# Fitting a minibinder to a DUF3168 protein

The surface this binder covers is a patch of strands and neighboring loops on a DUF3168 domain-containing protein from Methylosinus. It mixes hydrophobic side chains with charged ones, and the 65-residue minibinder lays two helices across it.

Target sequence: MSPFEALRNAIIAALQGNADIAAIVEAKIYDEIPRDARGDPSDAIAPYIYLGVLEWRRAEIGCHRSYDVSLAIHAVSTGFGRADIWRLHDAIVPALDLAELTLAGGHAATPLRCTAGGDTPALAAPKEVTVLLQTLLSDANP

Starting binder: QKSYSDEDIEELVAFLMEEYGDDEKSYDRLYRWALRFFEAVNGGKVDEADFRRRFDAAWARLRAQ

Here is the predicted structure of the unmutated complex.
């Protein structure tokens, strides 16, 4: 299994295991933005969380297979104003910041760091907030 | 094929100290994280007595700076 896939799966599992998050989104935590039959982001199932872009660079630590990894977490709500997405943000950050993940395949990640966050304006679409994560990832594959 | 040097250990320990703390209270968790990180690099368990000695040397060198 790719260390990047193992990392994404472990992050989803950490979010799924958090009671404060479950109280808001239930089990609606996705690897990609959910879409309706028309191909549009699915407003009907809001609020939900989905994982965004993962980017990696080779880490400067040694000559071994390690990566500086960043990943985005997105939370979406159809409620009035921005209060709902910031409530989601405030549940996500404590669940992930300094989280010690167990990765499938024997891969390892340093404790997650929530390094940035922000909302995005939406004129006609549901509101969205983003939390950016950083970690150092070691690849255990032969 | 899978190996890491004392320099690799020192570089990771320096990163961990900068990002997560460098006092005596941080030692045990930084050791645990470094061990897991390099067990992944190794593709399995490492000789823990050897790793602790090498970690401790890196830790001592970095704290003396």
């Amino acid at each position: 299994m790719s260390p990047f896939e193992a990392l994404r799966n472990a992050i989803i599992a950490a979010l799924q295991g958090n009671a404060d998050i479950a109280a808001i989104v239930e089990a609606k935590i996705y690897d990609e933005i959910p879409r309706d039959a028309r191909g549009d982001p699915s407003d009907a199932i809001a609020p939900y969380i989905y994982l965004g872009v993962l980017e990696w660079r080779r880490a400067e630590i040694g000559c071994h297979r390690s990566y500086d990894v960043s990943l985005a977490i997105h939370a979406v709500s159809t409620g009035f104003g921005r209060a709902d997405i910031w409530r989601l943000h405030d549940a996500i950050v404590p669940a992930l910041d300094l989280a010690e993940l167990t990765l499938a395949g024997g891969h390892a990640a340093t404790p997650l760091r929530c390094t940035a966050g922000g909302d995005t304006p939406a004129l006609a679409a549901p509101k969205e907030v983003t939390v950016l994560l950083q970690t150092l990832l070691s690849d255990a594959n032969p | 094929q899978k190996s890491y040097s004392d320099e690799d250990i020192e570089e990771l320990v320096a990163f961990l100290m900068e990002e997560y703390g460098d006092d005596e209270k941080s030692y045990d968790r930084l050791y645990r994280w470094a061990l897991r990180f390099f067990e992944a690099v190794n593709g399995g368990k490492v000789d823990e007595a050897d790793f602790r000695r090498r970690f401790d040397a890196a830790w001592a060198r970095l704290r003396a700076q």

All structures here are modeled, and the effects on binding are estimates that no experiment has tested. Each variant is compared with the reference, the best design so far.

## Helix 1 and the Ile61 loop

E11T seems to leave predicted affinity intact. The binder's Glu11 rests against target Ile61 and hydrogen-bonds to the backbone of Gly62. Threonine keeps only the Ile61 contact, while binder Asp8 and Phe38 also settle against that residue. The hydrogen bond looks dispensable, but with no gain, the reference stays.

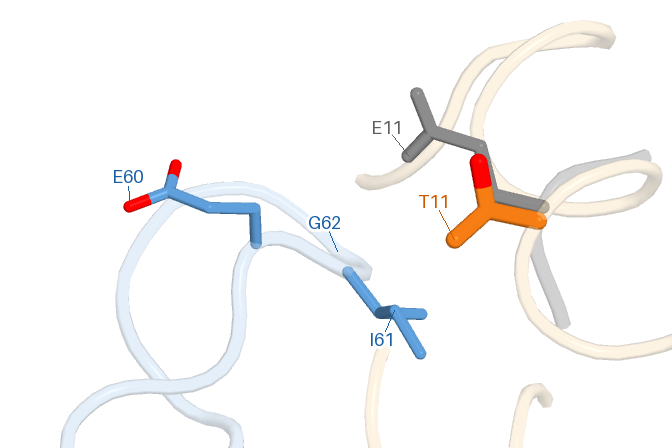
E11T beside target Glu60, Ile61 and Gly62, with the old side chain gray, the new one orange and the target's residues blue. Only one of the repeated predictions is pictured each time, with dashes for its possible hydrogen bonds; the discussion ignores those that don't recur across predictions.

If L12N and G43N are engineered into this binder, the target is predicted to find it a much looser partner. Binder Leu12 lies against target Ile61, while Gly43, in a loop, only grazes target Ala140. The variant has no reliable docked structure. A polar amide probably suits Ile61 poorly, though either substitution could be responsible.

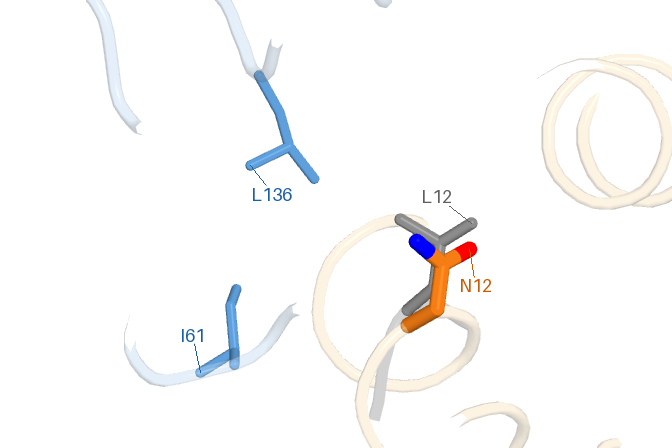
L12N with target Ile61 and Leu136.

## Helix 2 from Glu100 to Ser138

Within the binder, the A40L change decreases computed affinity. Ala40 nestles against target His107 and Ser138, and with leucine the binding position becomes uncertain. There may be room here for little more than a methyl group.

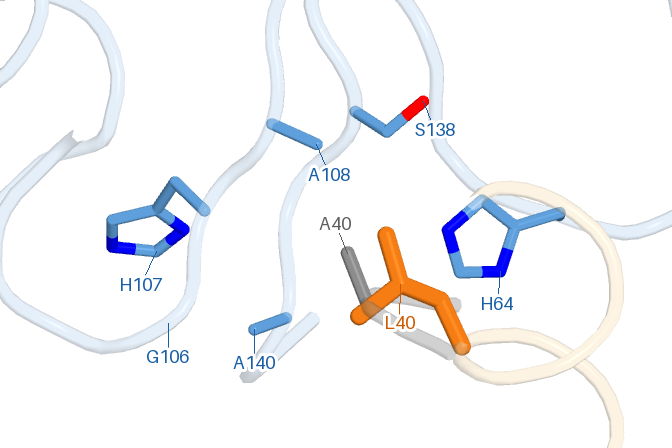
A40L near target His107, Ser138 and their neighbors.

R32M with R36L seems to diminish modeled affinity sharply. Binder Arg32 forms a salt bridge with target Glu100, and Arg36 just brushes target Ala108. The variant cannot be placed with confidence. Removing two positive charges near an acidic residue is a plausible cause, but their shares cannot be separated.

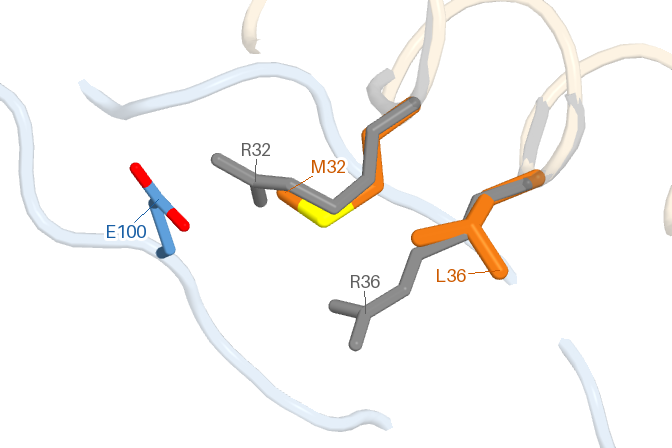
R32M and R36L with target Glu100.

With F37H engineered in, the target is expected to find the binder an essentially unchanged partner. Phe37 covers target Leu136 and Ser138, with a backbone hydrogen bond to the serine. Histidine still touches and hydrogen-bonds to Ser138 but gives up Leu136, and binder Glu11 and Glu19 lose their packing on target Ile61 and Arg113. A ring that holds Ser138 may be enough. The reference keeps phenylalanine.

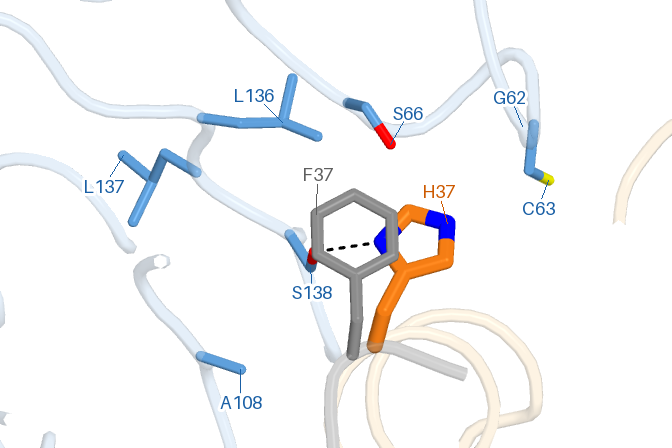
F37H among target residues including Ser66, Leu136 and Ser138.

## The inner face of helix 1

Within the binder, L12Q greatly decreases predicted affinity. No dependable complex emerges once glutamine replaces the leucine facing target Ile61. This substitution comes alone, so it shows that position 12 itself is sensitive, probably because it needs a hydrophobic side chain.

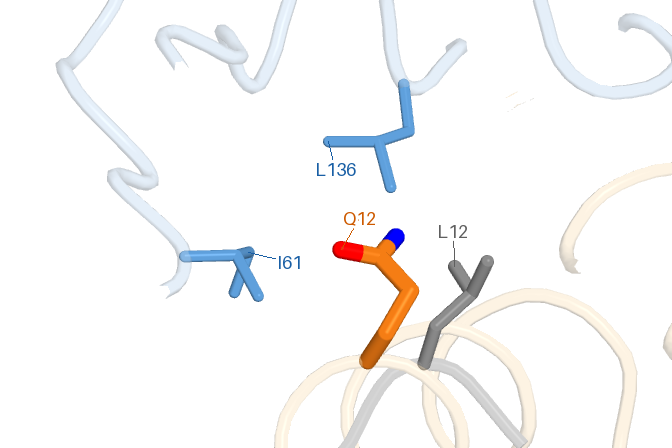
L12Q with target Ile61 and Leu136.

E19F seems to diminish affinity in the model. Binder Glu19 both lies along target Arg113 and forms a salt bridge with it. Phenylalanine keeps the packing but cannot pair with the charge. New contacts from binder Leu16 and Phe37 to target Thr110 apparently do not make up the loss.

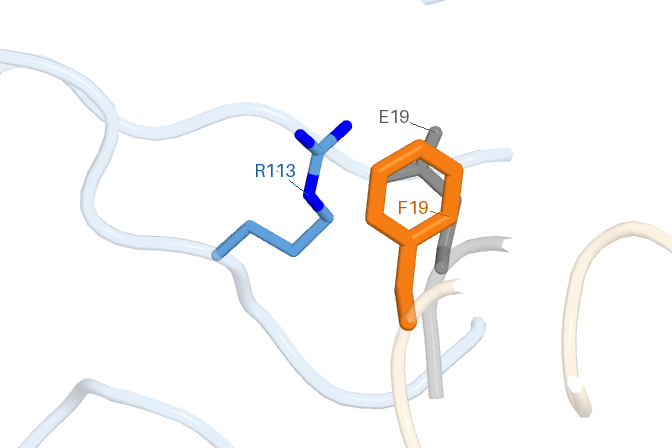
E19F next to target Arg113.

If L12F is built into the binder, the target should find it a looser partner, by prediction. The ring retains leucine's contact with target Ile61 and reaches Thr110 and Leu136, while binder Phe37 picks up target Leu137. These added contacts do not explain the decline, although the bulkier side chain may fit with some strain.

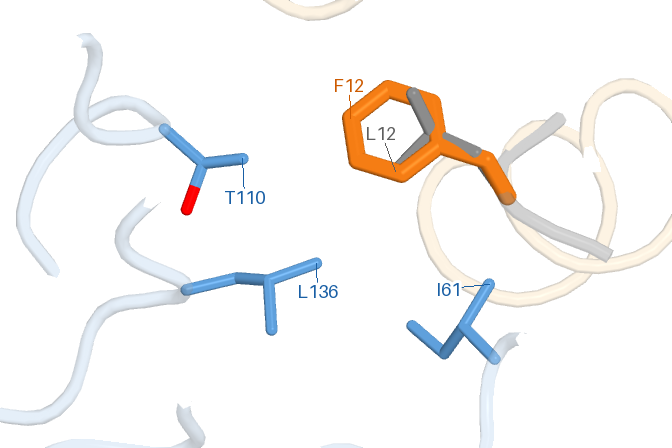
L12F with target Ile61, Thr110 and Leu136.

## Around Thr110 and Pro111

Within the binder, W33R causes a large drop in computed affinity. Trp33 packs against target Glu100 and Pro111 and hydrogen-bonds to the glutamate. With arginine, the model settles on no convincing arrangement. Although arginine could pair with Glu100, its charge seems a poor replacement for the broad indole ring.

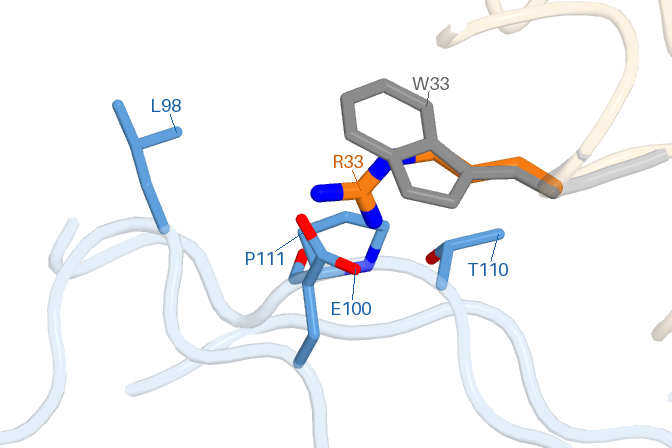
W33R laid onto the reference pose, with target Leu98, Glu100, Thr110 and Pro111.

L16R with G43D seems to diminish predicted affinity severely. Binder Leu16 and Gly43 only skim target Thr110 and Ala140, respectively, yet the variant has no trustworthy placement. Arginine may crowd a tight space, or the binder's loop may need glycine's flexibility. The pair leaves that open.

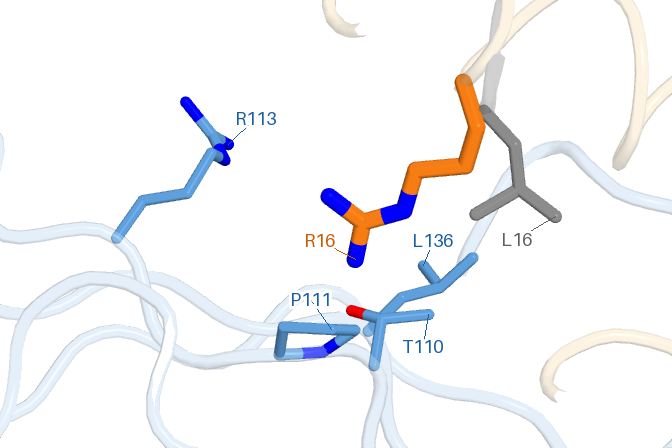
L16R laid onto the reference pose, with target Thr110, Pro111, Arg113 and Leu136.

If K2T and L16F are introduced, the target is expected to find the binder a looser partner. Position 2 makes no lasting target contact with either side chain. Phe16 presses on target Thr110, which leucine hardly reached, and binder Phe37 joins it there. The contacts offer no clear reason for the loss, and neither substitution can be singled out.

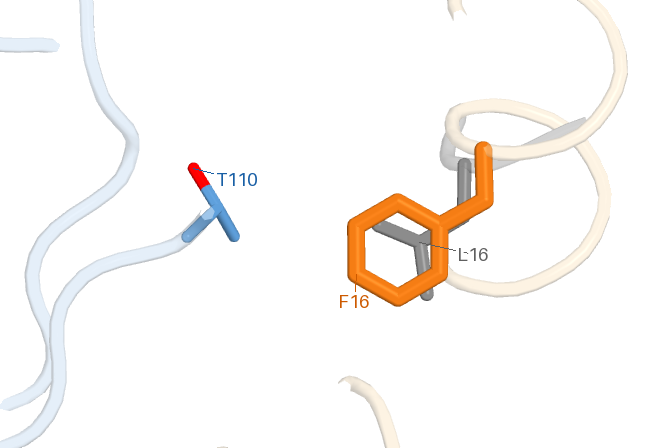
L16F beside target Thr110.

Within the binder, R32K and W33Y together greatly decrease modeled affinity. The original residues both engage target Glu100, and Trp33 also covers Pro111. The replacements keep a positive charge and an aromatic ring, yet the docking becomes unreliable. Exact reach and shape may matter at one or both positions.

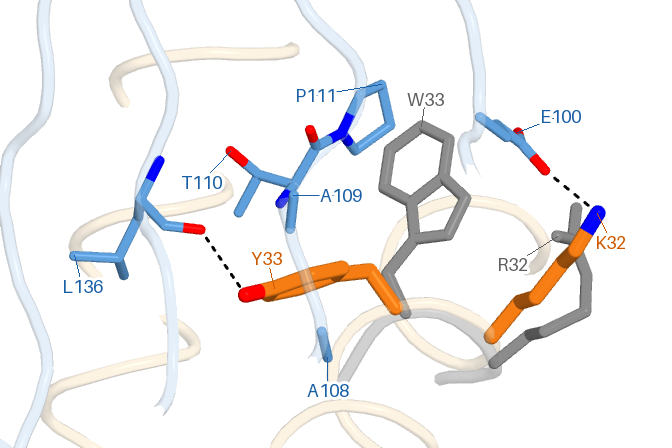
R32K and W33Y near target Glu100, Pro111 and surrounding residues.

## The N-terminus and the flank of helix 1

Q1S with E11K seems to enhance predicted affinity greatly, and this variant becomes the reference. Position 1 has no stable target contact before or after. Lys11 keeps the packing on target Ile61 without the Gly62 hydrogen bond, while binder Leu16 gains target Thr110 and Phe37 gains Leu137. Since E11T removed the negative charge without benefit, adding a positive one near target Glu60 may be what helps, though a contribution from Q1S cannot be excluded.

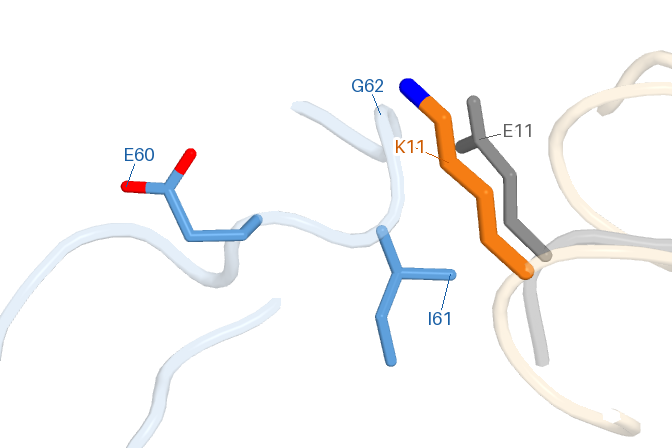
E11K with target Glu60, Ile61 and Gly62.

If E18R is added, the target is predicted to find the binder a tighter partner, so it too is carried forward. Neither glutamate nor arginine steadily touches the target from here, but binder Tyr20 gains a hydrogen bond to target Thr110. The effect looks indirect, perhaps through the binder's overall charge or a shift in the helix.

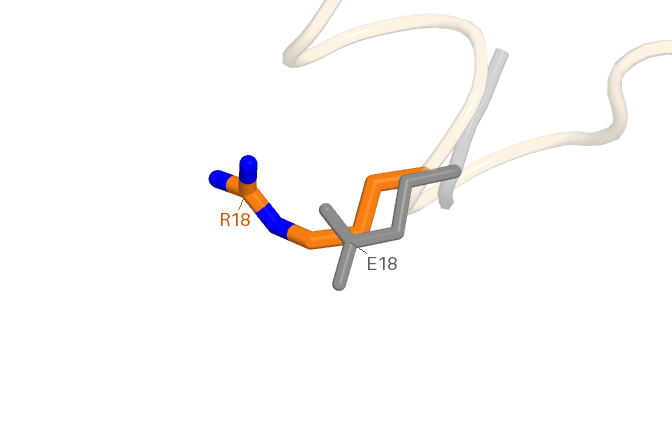
E18R, with no target residue close enough to be drawn.

## Across the hydrophobic patch

Within the binder, W33K and R36L together sharply decrease computed affinity. In the current reference, Arg36 forms a salt bridge with target Glu100, while Trp33 holds Glu100 and Pro111. The variant yields no credible bound structure. Losing the indole could be enough, as W33R suggests, but the arginine's removal may also count.

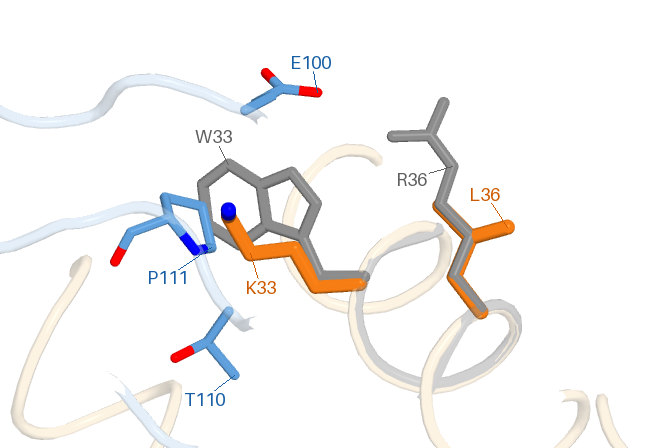
W33K and R36L laid onto the reference pose, with target Glu100, Thr110 and Pro111.

F15Y seems to enhance modeled affinity, and it joins the reference. Binder Phe15 rests on target Leu136. Tyrosine preserves that contact, adds Thr110 and hydrogen-bonds to Gln134, although binder Phe37 lets go of target Leu137. The hydroxyl probably helps by finding a polar partner at the edge of the patch while the ring stays on hydrophobic ground.

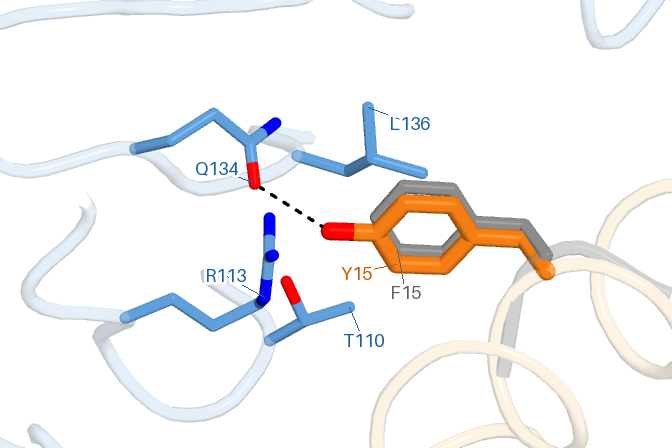
F15Y with target Thr110, Arg113, Gln134 and Leu136.

If L12A and N42L are engineered in, the target is expected to find the binder a far looser partner. Ala12 scarcely reaches target Ile61, and position 42 has no consistent target contact either way. Binder Tyr15 also loses its hydrogen bond to target Gln134, and Phe37 its contact with Ser66. A gap left by the missing leucine would fit the other results at position 12, though N42L is not tested alone.

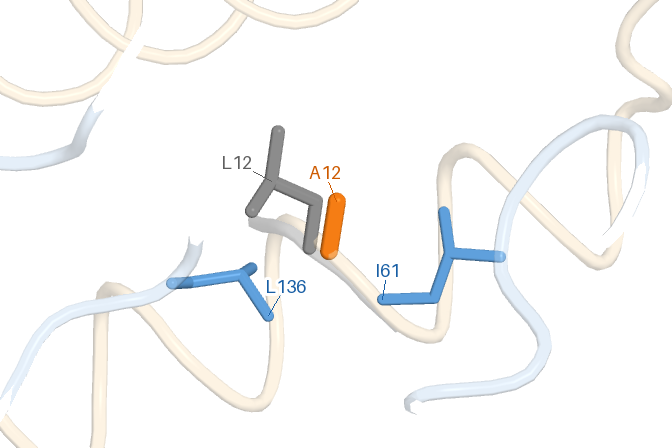
L12A with target Ile61 and Leu136.

## What this target wants

The best design carries Q1S, E11K, F15Y and E18R. It has a confidently modeled interface and is predicted to bind far better than the start.

Final binder: SKSYSDEDIEKLVAYLMREYGDDEKSYDRLYRWALRFFEAVNGGKVDEADFRRRFDAAWARLRAQ

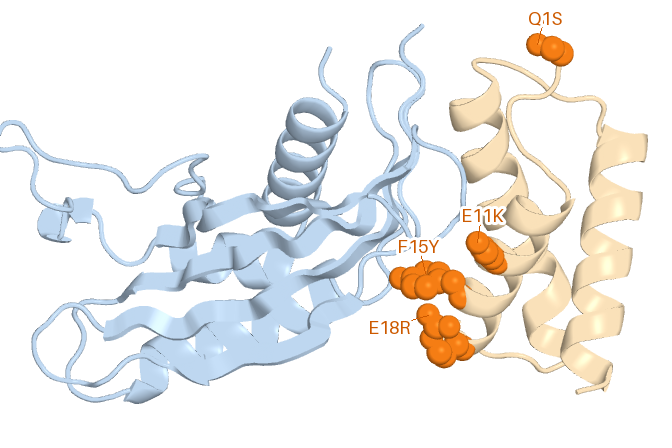
The final complex, with the target pale blue, the binder pale orange and side chains that differ from the start as orange spheres.

On binder helix 1, the predictions favor a medium-sized hydrophobe, Leu12, against target Ile61. They also favor Tyr15 spanning target Leu136 and Gln134, and an acidic Glu19 paired with target Arg113. Lys11, which in the final model hydrogen-bonds to the backbone of target Glu60, and Arg18 suggest that positive charge is welcome on this helix. Binder Leu16 meets target Thr110, and Tyr20, never varied, lies across target Leu98, Pro111 and Arg113.

On helix 2, the predictions favor Trp33 over target Glu100 and Pro111, with the nearby arginines retained, though neither was changed alone. Position 37 accepts phenylalanine or histidine against target Ser138, and position 40 does better with a small alanine beside target His107.

The models argue against polar, tiny or bulky residues at binder position 12, a larger side chain at 40, and giving up Trp33 or the Glu19 salt bridge. Extra contact alone is a poor guide, since several variants touch more of this target and are still predicted to bind less well.